A nanobody against a barstar domain-containing protein

Our surface today is a patch of beta strands, flanked by the loops near the target's N terminus and by a helix near its C terminus. It belongs to a barstar (barnase inhibitor) domain-containing protein from Bacteroidaceae.

Here is the target: MKGIFFVENSNEYRAPDTYLAYVSPVDDVQDLYVKLAETLDFPNYFGENWDALIDFYRDFTWIEQKAIVIFHENLSGLSDLELEKYLGCVLICLDTWSDGLEHCISFVFSHQDERRIFHILSDKMNEMRNV

And here is the starting nanobody: QVQLQESGGGLEQPGGSLRLSCATSGVLSDLDAVGWYRQAPGKQRELVATFLSDGTTIYADFVEGRFTISRDNAKNTVYLQMNGLRPEDTAVYYCHAQEPYGKGIVYVHYWGQGTQVTVSS

Predicted complex (target, then binder):
Amino acid sequence: MKGIFFVENSNEYRAPDTYLAYVSPVDDVQDLYVKLAETLDFPNYFGENWDALIDFYRDFTWIEQKAIVIFHENLSGLSDLELEKYLGCVLICLDTWSDGLEHCISFVFSHQDERRIFHILSDKMNEMRNV
Amino acid sequence: QVQLQESGGGLEQPGGSLRLSCATSGVLSDLDAVGWYRQAPGKQRELVATFLSDGTTIYADFVEGRFTISRDNAKNTVYLQMNGLRPEDTAVYYCHAQEPYGKGIVYVHYWGQGTQVTVSS
């Protein structure tokens, strides 16, 4: 899946000409919502649920930069079910912006989360292909 | 399979410059990412700079504007221009590539053998 990248360790990063949204280690899903809203500078009230997050992930009109990178340092604080739901939002986001016209979206994850993320994404892609 | 060959490492003085090169056997535009990692003795390997598939560049914060990643798609070569070198930049520098496998959900990581950069006082 284009738009997903893994890094081997946790440093702060910079991306010239890019909106870089950095998410520090997440303790739970509530912490994820708070950190995403802060780093992406959500312009309106955020209802702190997956449907509300999807609405912001499909919008991005408040971000001027074409390239947006969402960096996750560590997602081990999420249960497998919570991570599955979040990765569902990630896939919707990547699909929404797949033509690269108004925005280009990339998600950067830690290699420490790679096995969990790969397992979940592999299952979701298999479900989609079997429809 | 993607093969990666680094060159350009060496010994430098603090404040000096080096330019690292990475020749790839694959087409650069087909890779999801291509860039540079480093590993100092006793430390974990860490990202220095990389291109993402859309041409976005990412730099570790410790670079502090001293290094610049670039590429030549016609030569399938990625470069790291290293200026303002410091003793803490002493490490083995590895070229890294990531590409999709199968239906694009599984990733394969490729690593070069590394080139030594030494910055002495």
């Amino acid at each position: 899946m284009k738009g997903i990248f893994f890094v081997e360790n946790s440093n702060e990063y910079r991306a010239p000409d890019t909106y870089l949204a950095y998410v520090s280690p997440v303790d739970d899903v509530q912490d994820l919502y708070v950190k995403l809203a802060e780093t992406l500078d959500f312009p309106n009230y955020f209802g702190e649920n997956w449907d509300a997050l999807i609405d912001f992930y499909r919008d991005f009109t408040w971000i001027e930069q074409k390239a947006i990178v969402i960096f996750h340092e560590n997602l081990s604080g999420l249960s497998d079910l919570e991570l599955e739901k979040y990765l569902g939002c990630v896939l919707i986001c990547l699909d929404t912006w797949s033509d690269g016209l108004e925005h280009c979206i990339s998600f950067v994850f830690s290699h420490q989360d790679e096995r969990r993320i790969f397992h979940i994404l592999s299952d979701k892609m298999n479900e989609m292909r079997n429809v | 399979q993607v093969q990666l060959q680094e060159s350009g490492g060496g010994l430098e003085q603090p404040g000096g410059s080096l330019r690292l090169s990475c020749a790839t056997s694959g087409v650069l535009s087909d890779l999801d990412a291509v860039g540079w990692y480093r590993q100092a003795p006793g430390k974990q390997r860490e990202l220095v700079a990389t291109f993402l598939s859309d041409g976005t560049t990412i730099y570790a914060d410790f670079v502090e504007g001293r290094f610049t990643i670039s590429r030549d798609n016609a030569k399938n070569t990625v470069y790291l221009q290293m200026n303002g070198l410091r003793p803490e930049d002493t490490a083995v520098y590895y070229c890294h590539a990531q590409e999709p496998y199968g239906k694009g959900i599984v990733y394969v990581h490729y690593w070069g053998q590394g080139t030594q950069v030494t910055v002495s006082s």

Every verdict on binding comes from a computed assessment of a modelled structure, and nothing is measured. Numbering runs sequentially along each chain and follows no antibody scheme.

At the outset, all three CDR loops meet at target Phe5. CDR2 and the framework lie along the target loop around Tyr13, while CDR3 reaches the N terminus and the helix. We compare each mutant with the baseline, meaning the best design so far.

We begin in CDR3 with P100E/G102S. Neither Pro100 nor Gly102 has a lasting contact with the target. The pair is predicted to boost binding, and it becomes the baseline. Glu100 rests against target Met1 and hydrogen bonds to the backbone of Met1 and Lys2, while Ser102 only grazes target Arg129. Binder Thr56 loosens from target Thr18. A carboxylate suits exposed backbone NH groups, so Glu100 is the likelier contributor, though the substitutions are not tested separately.

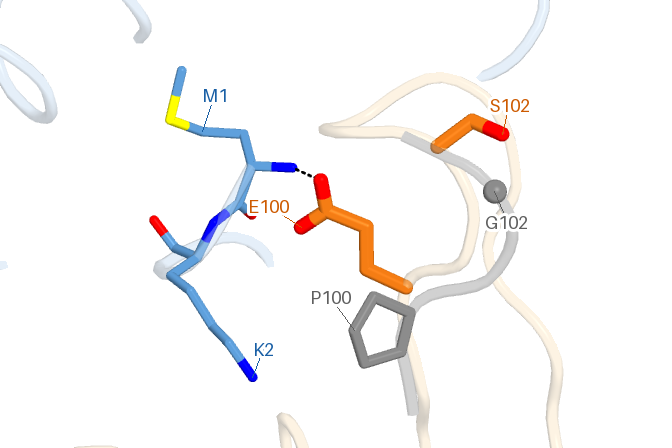
P100E/G102S beside target Met1 and Lys2, with old side chains gray, new ones orange and target residues blue. In every panel, a dashed line is a polar contact in that particular model; the discussion ignores those that don't recur across predictions.

In CDR1 we have D30E/A33P. Asp30 makes a backbone hydrogen bond to target Lys2, and Ala33 sits against target Phe5. This mutant is predicted to diminish binding. Pro33 still meets Phe5, but Glu30 drifts free, and binder Gln98 loses its bonds to the backbone of target Ile4 and Phe6. A reshaped CDR1 may be disturbing its neighbour, CDR3.

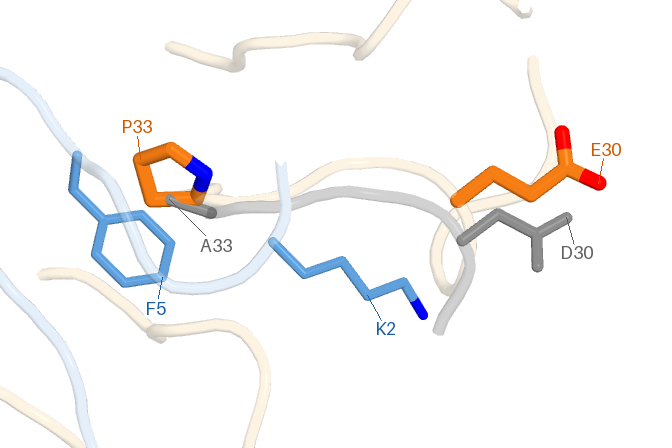
D30E/A33P with target Lys2 and Phe5.

Now consider L52Y/K103L/G104I. In CDR2, Leu52 leans on target Phe5. In CDR3, Lys103 skims target Met1, Met125 and Arg129, and Gly104 skims Met1 and Leu121. Predicted binding diminishes sharply, and no reliable complex emerges. Extra bulk at 52 or lost glycine flexibility could be responsible, but we have no contacts to consult.

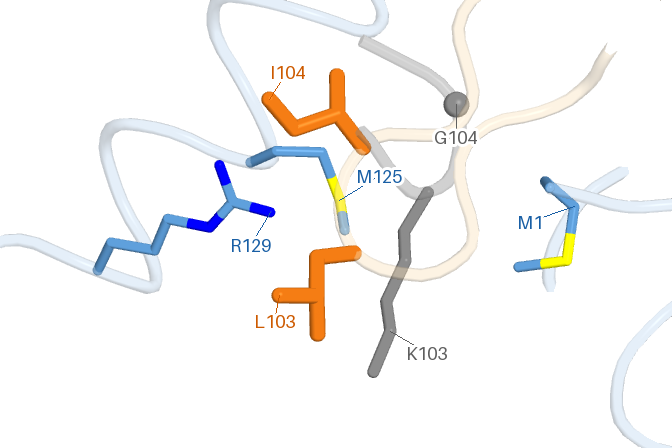
K103L/G104I laid onto the baseline pose, with target Met1, Met125 and Arg129.

D54V/K103W/H109N also spans CDR2 and CDR3. Asp54 lies against target Cys104, Lys103 has those same glancing contacts, and His109 touches and hydrogen bonds to target Glu114. Together the substitutions are predicted to diminish binding greatly. Trp103 settles on target Arg129, but Val54 only brushes the strand around Cys104, and Asn109 hardly reaches Glu114. The new packing apparently cannot repay those losses.

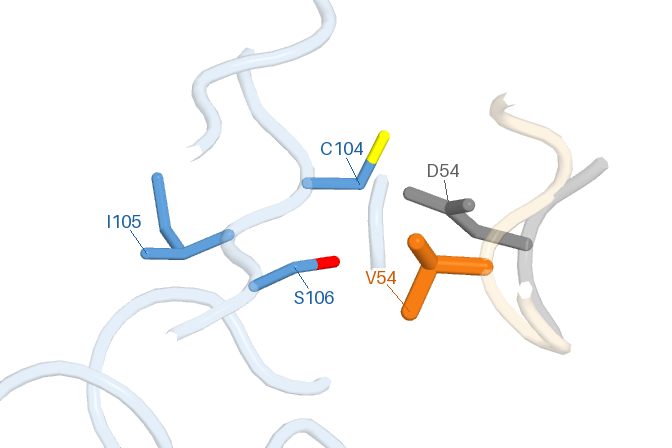
D54V with target Cys104, Ile105 and Ser106.

Take L31Q/Y59F/Q98I, a substitution in each CDR. Leu31 grazes target Lys2. Tyr59 pairs its backbone with target Arg14 and rests on Pro16, and Gln98 hydrogen bonds to the backbone of target Ile4 and Phe6. The prediction is much diminished binding, with no trustworthy placement of the nanobody. Isoleucine cannot make glutamine's side-chain hydrogen bonds, which makes Q98I a reasonable suspect.

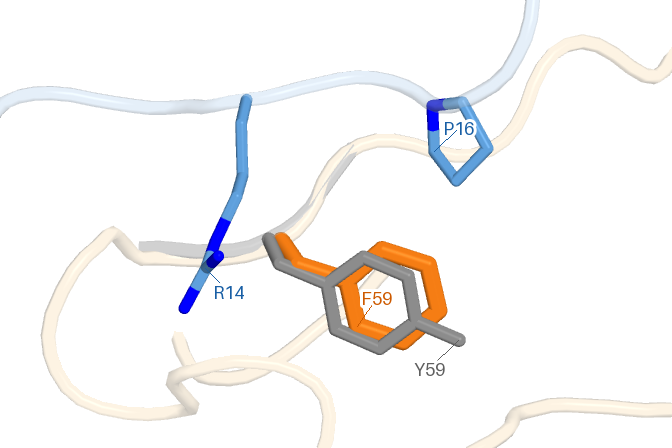
Y59F with target Arg14 and Pro16.

S53N/T56V/T57Q stays within CDR2, where these residues make only faint contacts: Ser53 with target Lys2 and Phe5, Thr56 with Thr18, Ala67 and Val69, and Thr57 with Arg14 through Pro16. The combination is predicted to boost binding, so all three join the baseline. Asn53 now presses on Phe5, while Val56 and Gln57 remain peripheral. Better coverage of that aromatic ring may explain the gain, although any of the three could contribute.

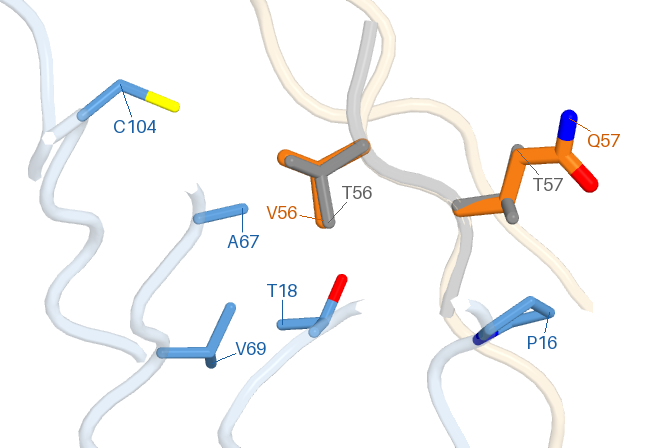
T56V/T57Q with target Pro16, Thr18, Ala67, Val69 and Cys104.

Back in CDR3, Q98R/E100Q changes residues that bond to target backbone, Gln98 at Ile4 and Phe6, and Glu100 at Met1 and Lys2. Binding is predicted to diminish steeply. The arrangement of the complex becomes uncertain, so we can only infer that arginine cannot stand in for the glutamine amide, or that the charge at 100 matters.

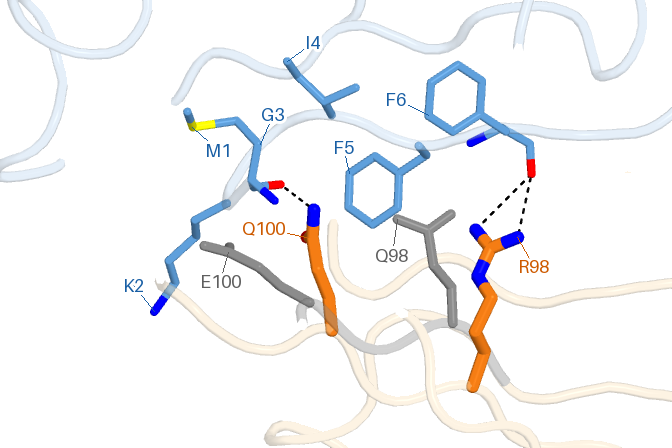
Q98R/E100Q with target Met1 through Phe6.

What about V56A/E100P? Val56 skims target Thr18, Ala67, Val69 and Cys104, and Glu100 holds the target's N terminus. This pair is predicted to diminish binding by a wide margin. Ala56 reaches less of the surface, and Pro100 merely brushes Met1, without hydrogen bonds. Packing around target Phe5 is reshuffled, and framework contacts with target Glu8 and Asn9 are lost. The result fits a useful role for Glu100, again without isolating it.

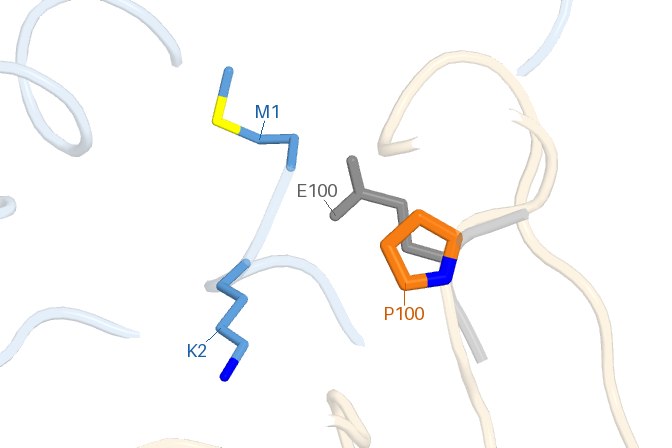
E100P with target Met1 and Lys2.

V56I/V106Y/Y107R combines the lightly engaged Val56 with CDR3 positions. Val106 sits on target Phe118, while Tyr107 lies against target Ile4 and Phe6 and bonds to the Met1 backbone. Here predicted binding diminishes. Ile56 gains packing against target Ala67 and Val69, and Arg107 finds Phe6, Phe118 and the Ile4 backbone. However, Tyr106 scarcely meets Phe118, binder Ile105 leaves target Met125, and binder Gln98 loses its bond to Ile4. CDR3 seems less well seated.

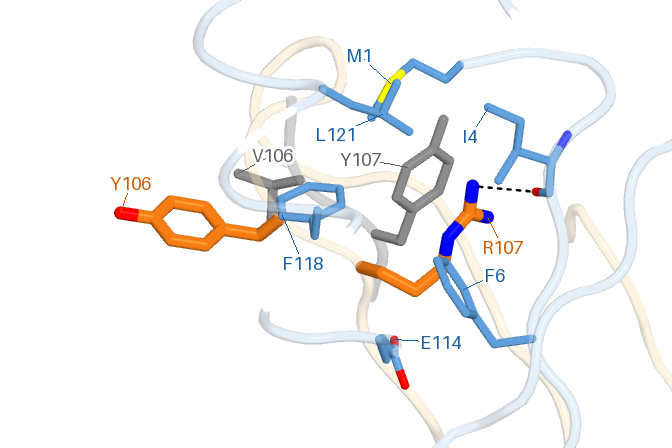
V106Y/Y107R with target Met1, Ile4, Phe6 and Phe118.

D32N/D54N/K103D alters a charge in each CDR. Asp32 forms a salt bridge with target Lys2 and touches Phe5, Asp54 meets target Cys104, and Lys103 grazes target Met1 and Met125. Predicted binding is essentially unchanged, and we keep the baseline. Asn32 trades the salt bridge for a bond to the target Ile4 backbone, and Asn54 bonds to target Ser106. Asp103 pairs backbones with Met1 and forms a salt bridge with target Arg129. These gains may just offset the lost bridge and the cost of shedding water.

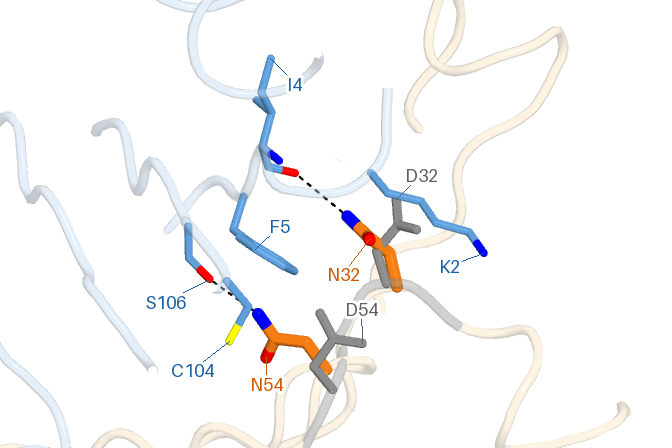
D32N/D54N with target Lys2, Ile4, Phe5, Cys104 and Ser106.

In L52M/H109R, we replace the leucine on target Phe5 and the histidine that touches target Phe6 and bonds to Glu114. The mutant is predicted to diminish binding. Its contacts look attractive: Met52 adds target Val108, and Arg109 forms salt bridges with target Glu8 and Glu114 and bonds to His111. Yet binder Gln98 loses its bond to Phe6, and binder Glu46 slips off target Asn9. Perhaps the longer side chains displace their neighbours.

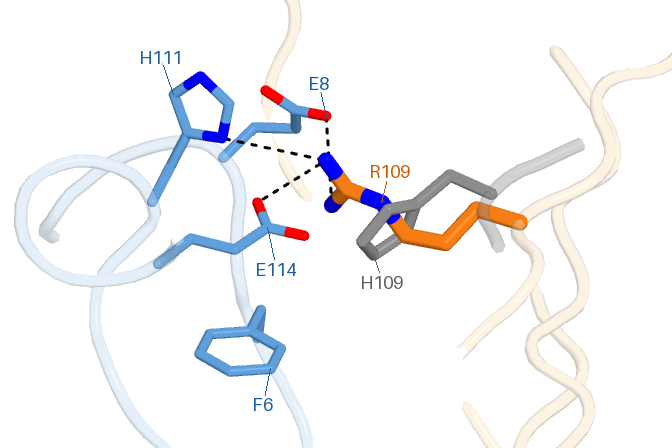
H109R with target Phe6, Glu8, His111 and Glu114.

L52F/Y59R changes that same leucine on Phe5, along with the CDR2 tyrosine lying by target Arg14 and Pro16. Binding is predicted to be greatly diminished. Phe52 covers target Phe5, Ser106 and Val108. Arg59 keeps the backbone bond but gives up Pro16, and binder Ile58 comes away from target Tyr13. A poorer fit along this loop is a plausible cause.

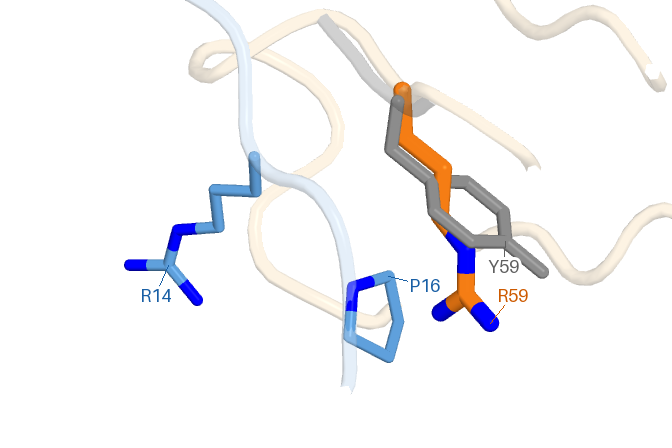
Y59R with target Arg14 and Pro16.

Q98K/Y107F returns us to CDR3. Gln98 bonds to the backbone of target Ile4 and Phe6, while Tyr107 rests on those same residues and bonds to the backbone of target Met1. Predicted binding diminishes drastically, and the nanobody has no dependable position on the target. Isoleucine, arginine and lysine at 98 all accompany this result, which suggests that the site needs an amide able to both donate and accept hydrogen bonds. Each comes with other substitutions, however.

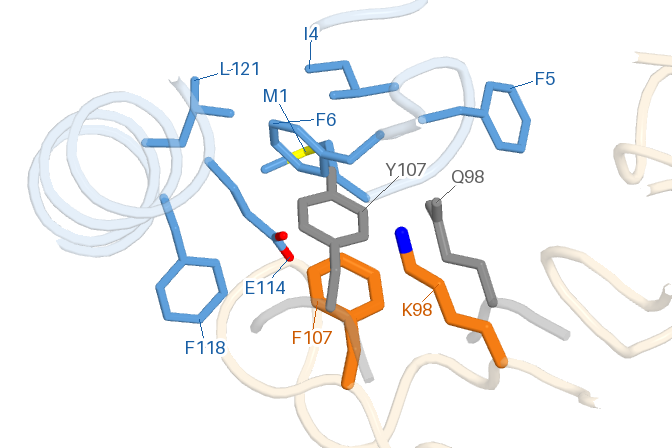
Q98K/Y107F with target Met1, Ile4, Phe5 and Phe6.

Over in CDR2 is Q57Y/I58F. Gln57 skims target Arg14 through Pro16, and Ile58 nestles against target Tyr13 and Val69. These substitutions are predicted to diminish binding severely. Tyr57 stays peripheral, and Phe58 keeps Tyr13 but loses Val69. Farther off, binder Leu47 gains target Val7, and binder Ile105 loses target Met125. A flat ring may fit worse than a branched chain, though the contacts hardly explain so large an effect.

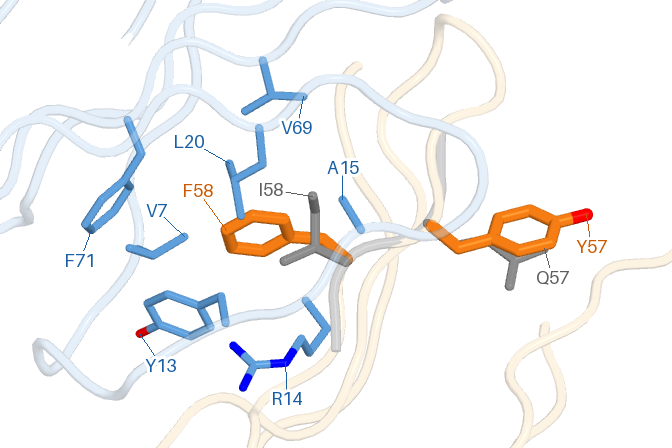
Q57Y/I58F with target Tyr13, Arg14, Ala15 and Val69.

With D32N/V56Q/Y107F we visit all three CDRs again. Asp32 meets target Lys2 and Phe5, Val56 grazes the patch around target Ala67, and Tyr107 engages target Met1, Ile4 and Phe6. The set is predicted to diminish binding. Gln56 packs against Ala67 and bonds to target Ser106, and Phe107 touches Met1, Ile4, Phe6 and Leu121. But Asn32 lacks the salt bridge to Lys2, and Phe107 has no hydroxyl to offer the Met1 backbone. Since D32N also appears in a mutant with unchanged predicted binding, suspicion leans toward the other two substitutions.

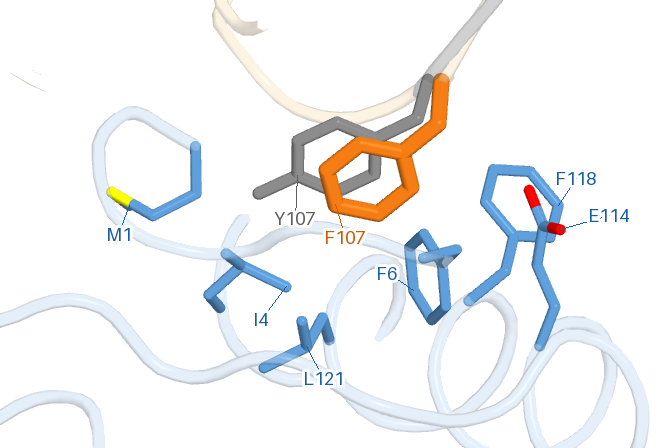
Y107F with target Met1, Ile4, Phe6 and Leu121.

L52N/N53Y/Y107E replaces two CDR2 residues that press on target Phe5, together with the tyrosine at target Met1, Ile4 and Phe6. The prediction is heavily diminished binding, and the modelled complex is too uncertain to read. Exchanging leucine and tyrosine for an amide and a carboxylate may leave this hydrophobic strand poorly covered, and Tyr53 may add crowding.

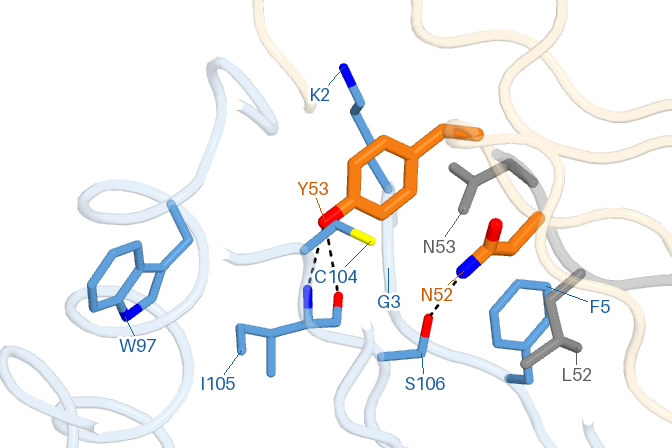
L52N/N53Y with target Lys2, Phe5, Cys104 and Ser106.

The best design overall therefore carries S53N/T56V/T57Q/P100E/G102S. It is predicted to bind far better than the starting nanobody, with moderate confidence in the modelled interface.

Here is its sequence: QVQLQESGGGLEQPGGSLRLSCATSGVLSDLDAVGWYRQAPGKQRELVATFLNDGVQIYADFVEGRFTISRDNAKNTVYLQMNGLRPEDTAVYYCHAQEEYSKGIVYVHYWGQGTQVTVSS

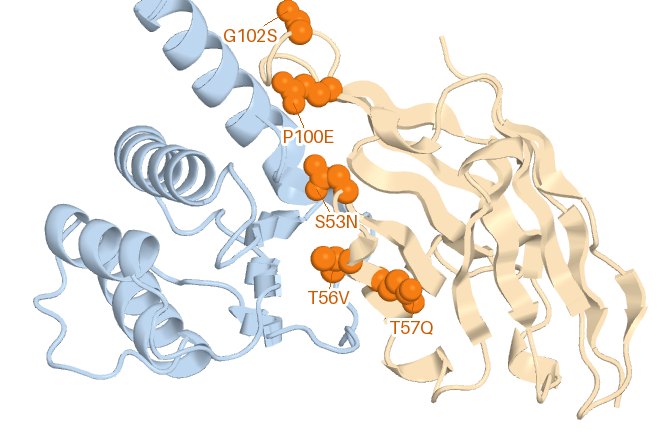
The whole final complex, with the target pale blue, the binder pale orange and the side chains that differ from the start as orange spheres.

So what does this target want from a binder? The predictions favor polar side chains that meet the exposed backbone at its N terminus: a glutamine amide at binder position 98, a carboxylate at 100, and a tyrosine at 107, whose ring also covers target Ile4 and Phe6. Around target Phe5 they favor side chains of modest size, namely Asp32, Ala33, Leu52 and Asn53. Binder Ile58 and Tyr59 supply a branched chain and a ring along the target loop from Tyr13 to Pro16, with the framework holding the stretch just before it. On the target helix, aliphatic Ile105 and Val106 of the binder meet Met125 and Phe118, and His109 bonds to Glu114.

The predictions disfavor replacing binder Gln98 or Tyr107, putting proline at 100, and placing aromatic rings at 52 or 58. Added salt bridges or packing at the rim do not appear to pay when central contacts slip. Because every mutant combines substitutions, these preferences remain inferences, but together they favor keeping the hydrogen bonds to the target's backbone intact and fitting snugly around its Phe5.